# Lab notebook: an antibody Fv on a helix-turn-helix regulator

The target is a bacterial helix-turn-helix transcriptional regulator, and the binder is an antibody Fv with a heavy chain (HC) and a light chain (LC). The site is awkward because its chemistry changes over a short distance. Asp21, Glu23, Asp31 and Glu32 make one side acidic, Arg70, Arg73, Lys75, Arg76 and Arg79 make another basic, and between them lie Ile27, Ile43 and His47, which offer greasy and aromatic surface. A binder has to match each charge with its opposite and still cover the middle.

All structures and outcomes here are computed, with each design judged on its modelled interface; none is measured. Residues labelled HC or LC belong to the binder, the others to the target, and each chain is numbered sequentially.

Target: MKGTHLGEFEELVLLTVGILDGEAYGISVMDEIETHAERKVSISTIHATLYRLESKGFIESYNGEPSATRGGRSKRLYRINMDGQRALEKVRMQRERMWELLPKNAF

Starting design: VH: QVQLVQSGAEVKKPGASVKVSCKASGYTSTDGNVHWVRQAPGQRLEWMGWITLKVGYARYSQKFQDRVTITRDTSTTTAYMELSSLRSEDTAVYYCALRPLPPGNSYETIWGQGTMVTVSS VL: DIVMTQSPDSLAVSLGERATINCKSSQSLYDSEDDDNFLAWYQQKPGQPPNLLIYWGDIRASGVPDRFSGSGSGTDFTLTISSLQAEDVAVYYCHQSYLGTRTFGGGTKVEIK

Modelled complex:
Amino acid sequence: MKGTHLGEFEELVLLTVGILDGEAYGISVMDEIETHAERKVSISTIHATLYRLESKGFIESYNGEPSATRGGRSKRLYRINMDGQRALEKVRMQRERMWELLPKNAF
Amino acid sequence: QVQLVQSGAEVKKPGASVKVSCKASGYTSTDGNVHWVRQAPGQRLEWMGWITLKVGYARYSQKFQDRVTITRDTSTTTAYMELSSLRSEDTAVYYCALRPLPPGNSYETIWGQGTMVTVSS
Amino acid sequence: DIVMTQSPDSLAVSLGERATINCKSSQSLYDSEDDDNFLAWYQQKPGQPPNLLIYWGDIRASGVPDRFSGSGSGTDFTLTISSLQAEDVAVYYCHQSYLGTRTFGGGTKVEIK
Repeated sequence: MKGTHLGEFEELVLLTVGILDGEAYGISVMDEIETHAERKVSISTIHATLYRLESKGFIESYNGEPSATRGGRSKRLYRINMDGQRALEKVRMQRERMWELLPKNAF
Repeated sequence: QVQLVQSGAEVKKPGASVKVSCKASGYTSTDGNVHWVRQAPGQRLEWMGWITLKVGYARYSQKFQDRVTITRDTSTTTAYMELSSLRSEDTAVYYCALRPLPPGNSYETIWGQGTMVTVSS
Repeated sequence: DIVMTQSPDSLAVSLGERATINCKSSQSLYDSEDDDNFLAWYQQKPGQPPNLLIYWGDIRASGVPDRFSGSGSGTDFTLTISSLQAEDVAVYYCHQSYLGTRTFGGGTKVEIK
């Protein structure tokens, strides 16, 4: 069952995964969000959000070679899929429609 | 088999710009990123920046960010590095390196052959 | 940018002996959530581009002989060549990929004594 909603922070993380295009992992996503959004977020919050986006079917993960010395742990990398791209586009289009409804003298 | 083929050696005067190309021959994916690394004669490797091939998002070393521009052409799977305001200390071999992103576990970086750029009056 | 400091600058080792190269980063390269160190080792021979030896601190790249090993975590890392061969004469670089930028160490030239 695919998710129908992107939270604001989920949208930010999903955009960042798309921008990094295969260089997306917890630390790189955190660093890019601090750089582009001036928003300091913990690494555990980033990982929790990445797991939620994956469970919603918007990103896919893949692993590098595990380390035998560390009990087979490996780096998780993320990539946005077509459903994730569509989710981003849907939010962008909804906001564009709402901006167009604002009175032209509202600002 | 993927190969990175770089443009040929260049000789430039101080104050000029140079643009080095890096074609990823045989790379059929639109994913991946290209790094640019230089090495002056007898000196250490210096990372200059990288670009994502699909998106065109680039990050730069702080040292070079004011003078370097990295771009790509998706139709030819080619990355470019342009360094402006050249000085004699920019004399170096300039390498491109592709980090491919096939599904799976490839962590190999594929290096270009290097492009010698000589800056002299 | 993260500063990477290698030692020694050069090292002369007899054939069959152990060579040890150290690398220190200005900040931790360890991610406790993924249990990974974002540290690689490269070998460069004259006139050639670098070759990857070790990634994630301690994993040998494909085709790299068992005599090469990486160890350490956080800010302190070591490359060990357990029994130096003539073909191991090269410059060795550590490399960080922790944040969105990259940094090479200054290099260590390894020679036969």

## The light-chain loops against helix and basic loop

The first replacement is LC D31Y, in CDR-L1. In the starting design, LC Asp31 rests against Ile27. The new design is predicted to bind about as well as the start, so it is not carried forward. LC Tyr31 reaches Tyr25, Ile27 and His47, with a hydrogen bond to His47. Meanwhile HC Asn33 loses its packing on Glu23, and LC Tyr55 and LC Trp56 give up contacts with Glu65 and Gly64. These losses may offset the aromatic gain.

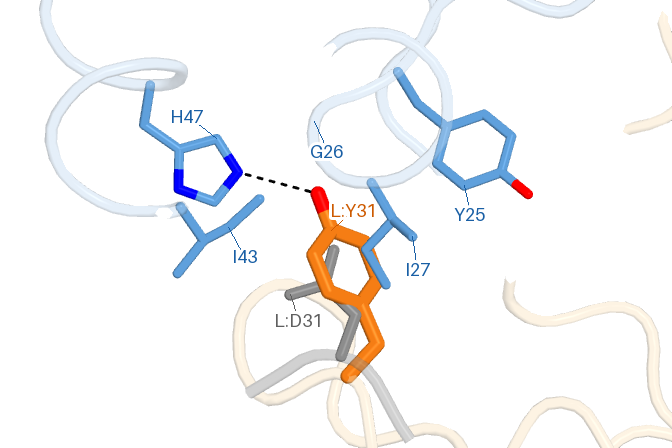
LC D31Y beside target residues Tyr25, Gly26, Ile27, Ile43 and His47, with the old side chain in gray, the new one in orange and the target in blue. Here and below, any dashes link polar atoms that lie close in one sampled model; some don't hold up in repeat predictions, and the text doesn't count them.

Next comes LC R102M, in CDR-L3, made on the unchanged starting design. LC Arg102 forms a salt bridge with Glu23. The replacement is predicted to bind worse and is set aside. The model finds no settled position for LC Met102, and the likely reason is simple: methionine has no charge with which to answer the acid.

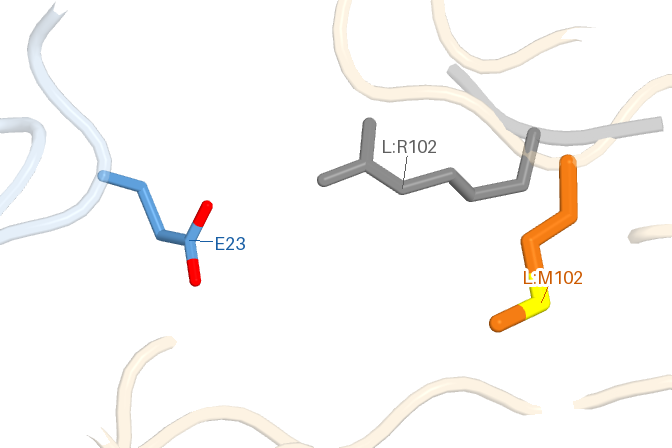
LC R102M beside target residue Glu23.

Two replacements that keep their charge are then made together, HC R99K in CDR-H3 and LC D34E in CDR-L1. HC Arg99 holds a salt bridge with Glu23, while LC Asp34 only grazes His47, Arg73, Ser74 and Arg76. The pair is predicted to bind about as well as the best design so far, which remains the start. HC Lys99 keeps the salt bridge and LC Glu34 now lies against His47. With both charges preserved, a small effect is unsurprising.

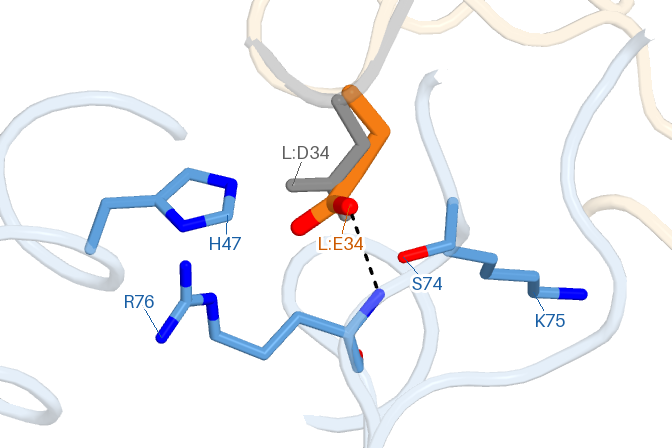
LC D34E beside target residues His47, Ser74, Lys75 and Arg76.

The next design combines LC D31R, LC D36E and LC D58S. Before the change, LC Asp31 touches Ile27, LC Asp36 makes a salt bridge with Arg70, and LC Asp58, in CDR-L2, hydrogen-bonds to Ser67. This design is predicted to bind far worse, and the start is kept again. None of the three new side chains is placed with confidence. An added arginine near a target surface rich in arginine and lysine is a plausible liability, but the three effects cannot be separated.

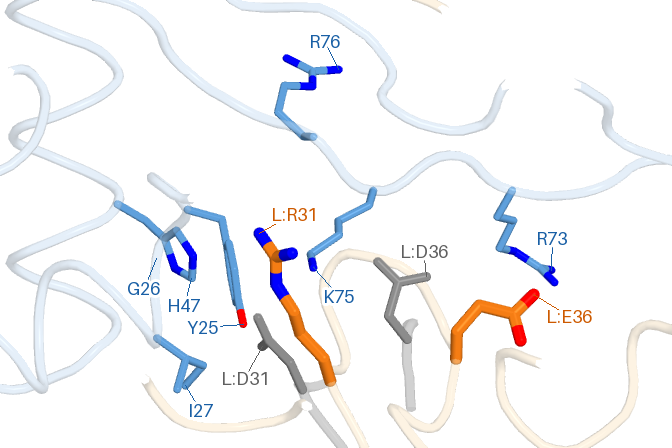
LC D31R and LC D36E beside target residues Tyr25, Gly26, Ile27, His47, Arg73, Lys75 and Arg76.

## CDR-L1, CDR-L3 and the helix they share

Another triple joins HC P102L, LC F38L and LC G100P. HC Pro102 brushes Arg79, LC Phe38 packs against Tyr25 and Lys75, and LC Gly100 makes a hydrogen bond to Asp31 through its backbone. The combination is predicted to bind better, and all three replacements are carried forward. LC Pro100 trades that hydrogen bond for packing on Ser28 and Asp31. HC Leu102 has no lasting contact, and LC Leu38 touches its old partners only lightly. Nearby, LC Glu33 gains a hydrogen bond to Tyr78, and the side chain of LC Asp34 gains one to the backbone of Arg76. Proline's extra surface may help, though no design here tests it alone.

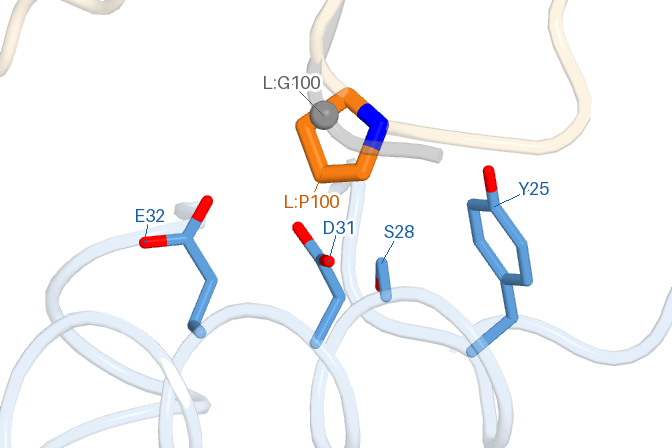
LC G100P beside target residues Tyr25, Ser28, Asp31 and Glu32.

On that background, LC D31Y returns, now together with LC E33Y. LC Asp31 packs on Ile27 and pairs with Lys75; LC Glu33 hydrogen-bonds to His47 and Tyr78 and lies against His47 and Arg76. The double replacement is predicted to improve binding and becomes the best design so far. LC Tyr31 packs on Ile27 and His47 and hydrogen-bonds to His47, while LC Tyr33 covers Ile43, Ser44 and His47. The salt bridge from HC Arg99 to Glu23 disappears. Two aromatic rings probably suit this isoleucine and histidine surface better than two acids. LC D31Y alone made little difference on the starting design, so the gain may come from LC Tyr33, from the pair or from the changed background.

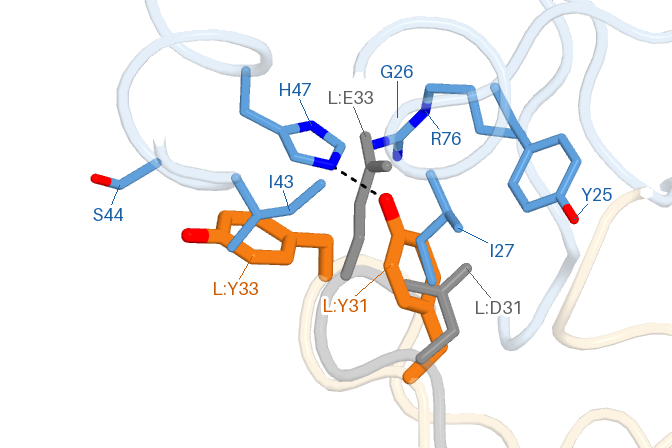
LC E33Y and LC D31Y beside target residues Tyr25, Gly26, Ile27, Ile43, Ser44, His47 and Arg76.

A single replacement follows, LC D36V. LC Asp36 has a salt bridge with Arg73, and its side chain hydrogen-bonds to the backbone of Ser74. The change is predicted to bind better, and it is kept. LC Val36 packs on Ser74 and Lys75, and HC Arg99 recovers its salt bridge with Glu23. Losing a direct salt bridge makes this result hard to read from the contacts; perhaps the acid's pairing is worth less than the nonpolar contact that replaces it.

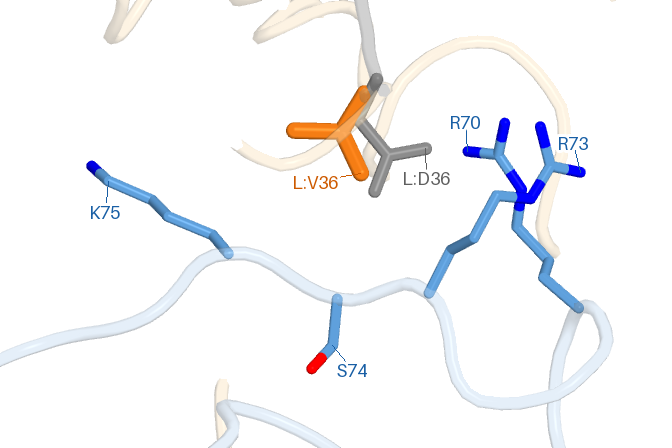
LC D36V beside target residues Arg70, Arg73, Ser74 and Lys75.

## The heavy-chain loops and the light-chain residues beside them

HC K54R, in CDR-H2, tests one basic side chain against another. HC Lys54 packs on Asp21 but also sits near Arg79, a like charge. The replacement is predicted to bind about as well as the best design so far, which stays unchanged. HC Arg54 forms a salt bridge with Asp21 and packs on both residues, yet it remains close to Arg79. Attraction to one neighbor may be balanced by repulsion from the other.

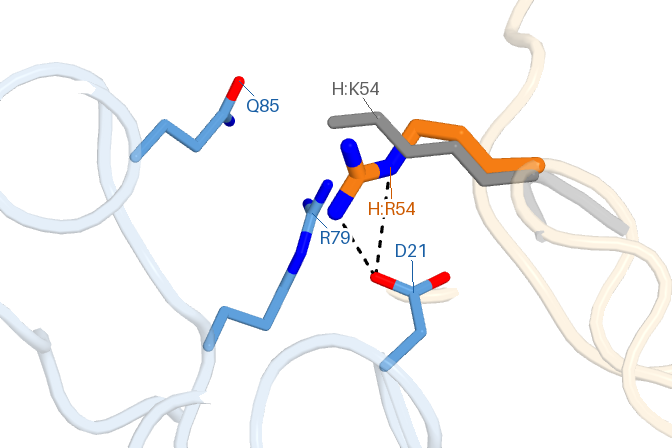
HC K54R beside target residues Asp21, Arg79 and Gln85.

HC E108K and LC Y98F are paired next. HC Glu108 has no steady contact with the target; LC Tyr98 hydrogen-bonds to Tyr25 through its backbone and packs on Ile27. Predicted binding is essentially level, and neither replacement is adopted. HC Lys108 is equally idle, and LC Phe98 repeats both of the tyrosine's contacts. The lost hydroxyl had no modelled partner on the target, which fits the flat result.

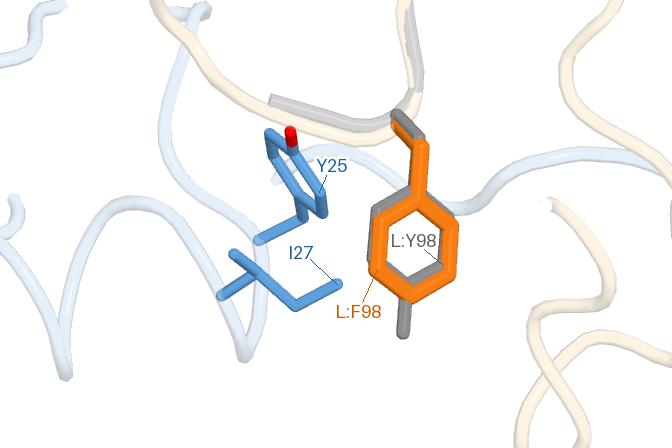
LC Y98F beside target residues Tyr25 and Ile27.

Two smaller or more polar side chains arrive together in HC T52S and LC L99T. HC Thr52 packs on Asp21, and LC Leu99 lightly touches Tyr25 and Ile27. The design is predicted to bind worse and is dropped. HC Ser52 barely meets Asp21, LC Thr99 keeps only the same light touch, and HC Asn33 and HC Leu101 lose packing on Glu23 and Tyr62. Reduced nonpolar surface is a reasonable suspect, but the pair does not show which replacement matters.

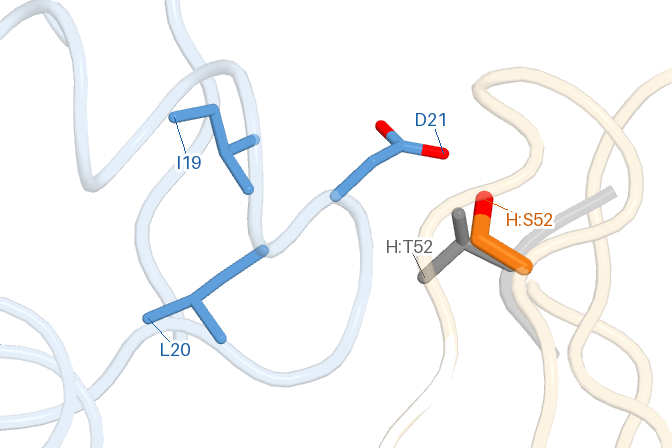
HC T52S beside target residues Ile19, Leu20 and Asp21.

HC S106R is combined with LC V36D, which restores the earlier aspartate. HC Ser106 grazes Gly64, and LC Val36 packs on Ser74 and Lys75. Together they are predicted to impair binding, so both are left out. HC Arg106 gains packing on Glu65, and LC Asp36 packs on Arg73 and hydrogen-bonds to the backbone of Ser74. The result agrees with the earlier preference for valine at LC 36, although HC Arg106 could also contribute.

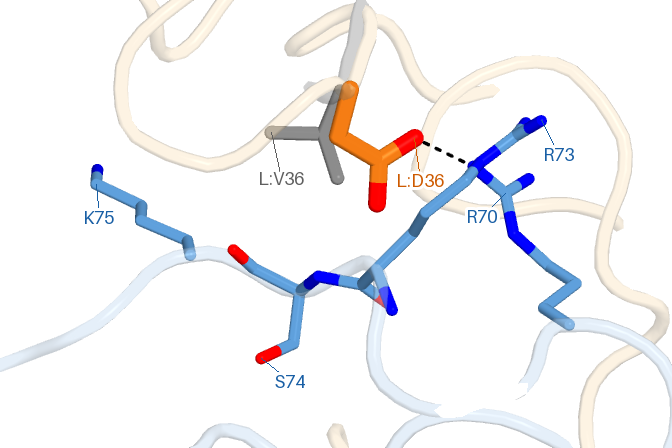
LC V36D beside target residues Arg70, Arg73, Ser74 and Lys75.

With HC G104D, a charge enters CDR-H3 where HC Gly104 only brushes Glu65. The model predicts no real change in binding, and the glycine stays. HC Asp104 makes an equally light contact, now with Gly64. It finds no basic partner, so the added charge has little visible use.

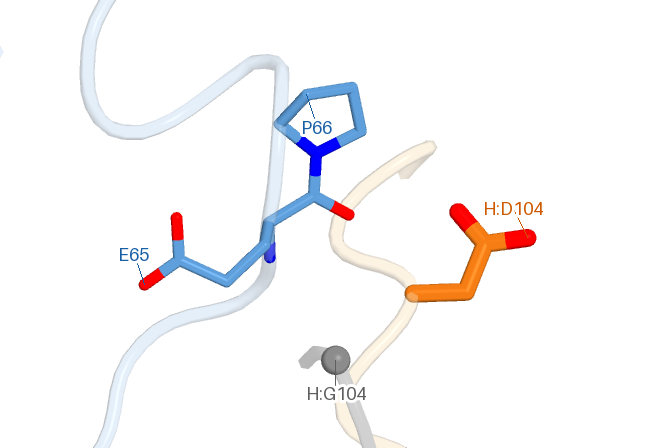
HC G104D beside target residues Glu65 and Pro66.

## Glu23, Asp21 and the edge of the light chain

HC N33S changes a CDR-H1 residue that both hydrogen-bonds to and packs on Glu23. This design is predicted to bind better and becomes the best design so far. HC Ser33 keeps both contacts, so they do not explain the gain. Elsewhere, HC Leu101 packs on Leu77 and LC Pro100 on Tyr25, while HC Arg59 and HC Arg99 lose salt bridges with Asp31 and Glu23. A smaller side chain may let its neighbors settle differently, but that is only a possibility.

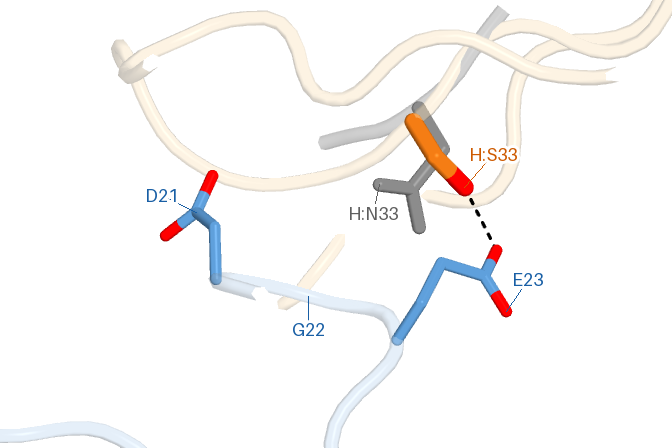
HC N33S beside target residues Asp21, Gly22 and Glu23.

LC Y98F and LC L99T now come as a pair. LC Tyr98 still has its backbone hydrogen bond to Tyr25 and its packing on Ile27, and LC Leu99 lightly touches both residues. The pair is predicted to bind worse and is not kept. LC Phe98 preserves its contacts, whereas LC Thr99 loses its touch on Ile27. HC Leu101 and LC Pro100 also lose their packing on Leu77 and Tyr25. Since LC Y98F was neutral in its earlier pairing, the more polar threonine is the likelier problem, though not a proven one.

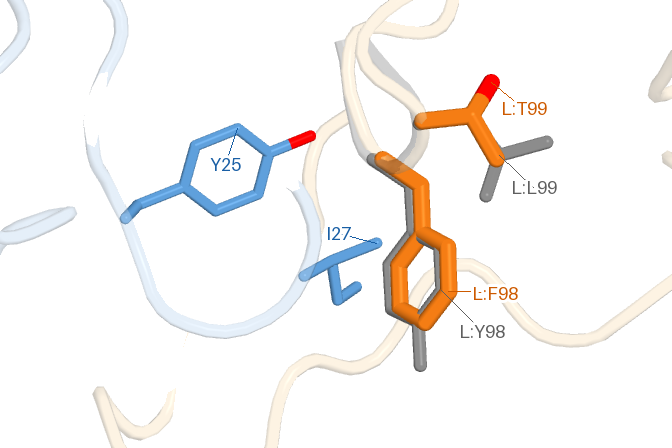
LC Y98F and LC L99T beside target residues Tyr25 and Ile27.

HC K54R is tried again on the updated background, where HC Lys54 barely meets Asp21. Predicted binding again holds level, and the lysine remains. HC Arg54 packs on Asp21 and forms a salt bridge with it, but also sits close to Arg79. The same balance of attraction and repulsion would account for both attempts.

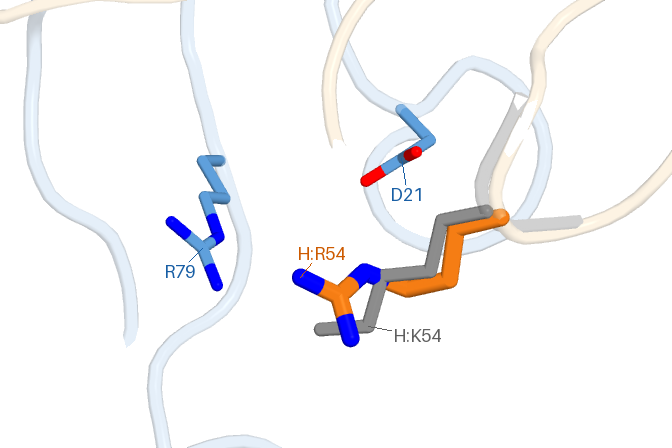
HC K54R beside target residues Asp21 and Arg79.

The best design overall is therefore the one completed by HC N33S. It also carries HC P102L, LC F38L, LC G100P, LC D31Y, LC E33Y and LC D36V, and it is predicted to bind far better than the start.

Final design: VH: QVQLVQSGAEVKKPGASVKVSCKASGYTSTDGSVHWVRQAPGQRLEWMGWITLKVGYARYSQKFQDRVTITRDTSTTTAYMELSSLRSEDTAVYYCALRPLLPGNSYETIWGQGTMVTVSS VL: DIVMTQSPDSLAVSLGERATINCKSSQSLYYSYDDVNLLAWYQQKPGQPPNLLIYWGDIRASGVPDRFSGSGSGTDFTLTISSLQAEDVAVYYCHQSYLPTRTFGGGTKVEIK

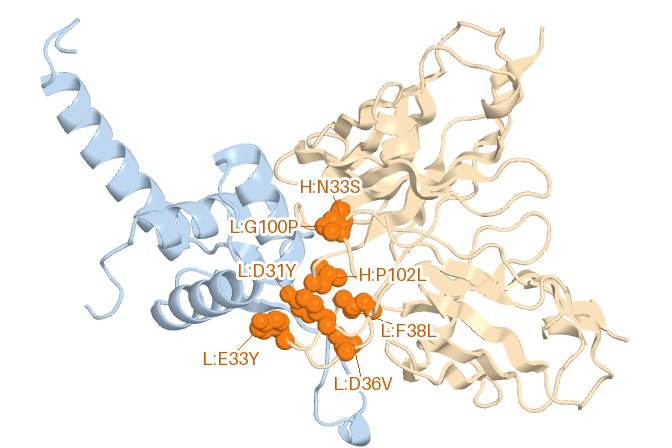
The whole final complex, with the target in pale blue, the binder in pale orange and the side chains that differ from the start shown as orange spheres.

## What this target wants from a binder

The predictions favor aromatic side chains at LC 31 and LC 33, where tyrosines cover Ile27, Ile43 and His47; the evidence is for the pair, since LC Tyr31 alone was neutral at the start. At LC 36 they favor a small nonpolar residue: valine improved on aspartate when tested alone. Proline at LC 100 belongs to a favorable combination, but its own share is unknown.

Around Glu23, the predictions favor keeping the positive charge at LC 102 and a small polar residue at HC 33. Lysine appears able to stand in for arginine at HC 99. HC Tyr57 and HC Arg59 serve the acidic helix in the final model through Glu32, but neither was varied. At HC 54, lysine and arginine look interchangeable.

The main things to avoid are losing the charge that faces Glu23 and, more tentatively, placing arginine at LC 31 or threonine at LC 99, both seen only in combinations. The broader lesson is that a new contact, even a salt bridge, does not guarantee better predicted binding: what matters is the balance across the whole interface.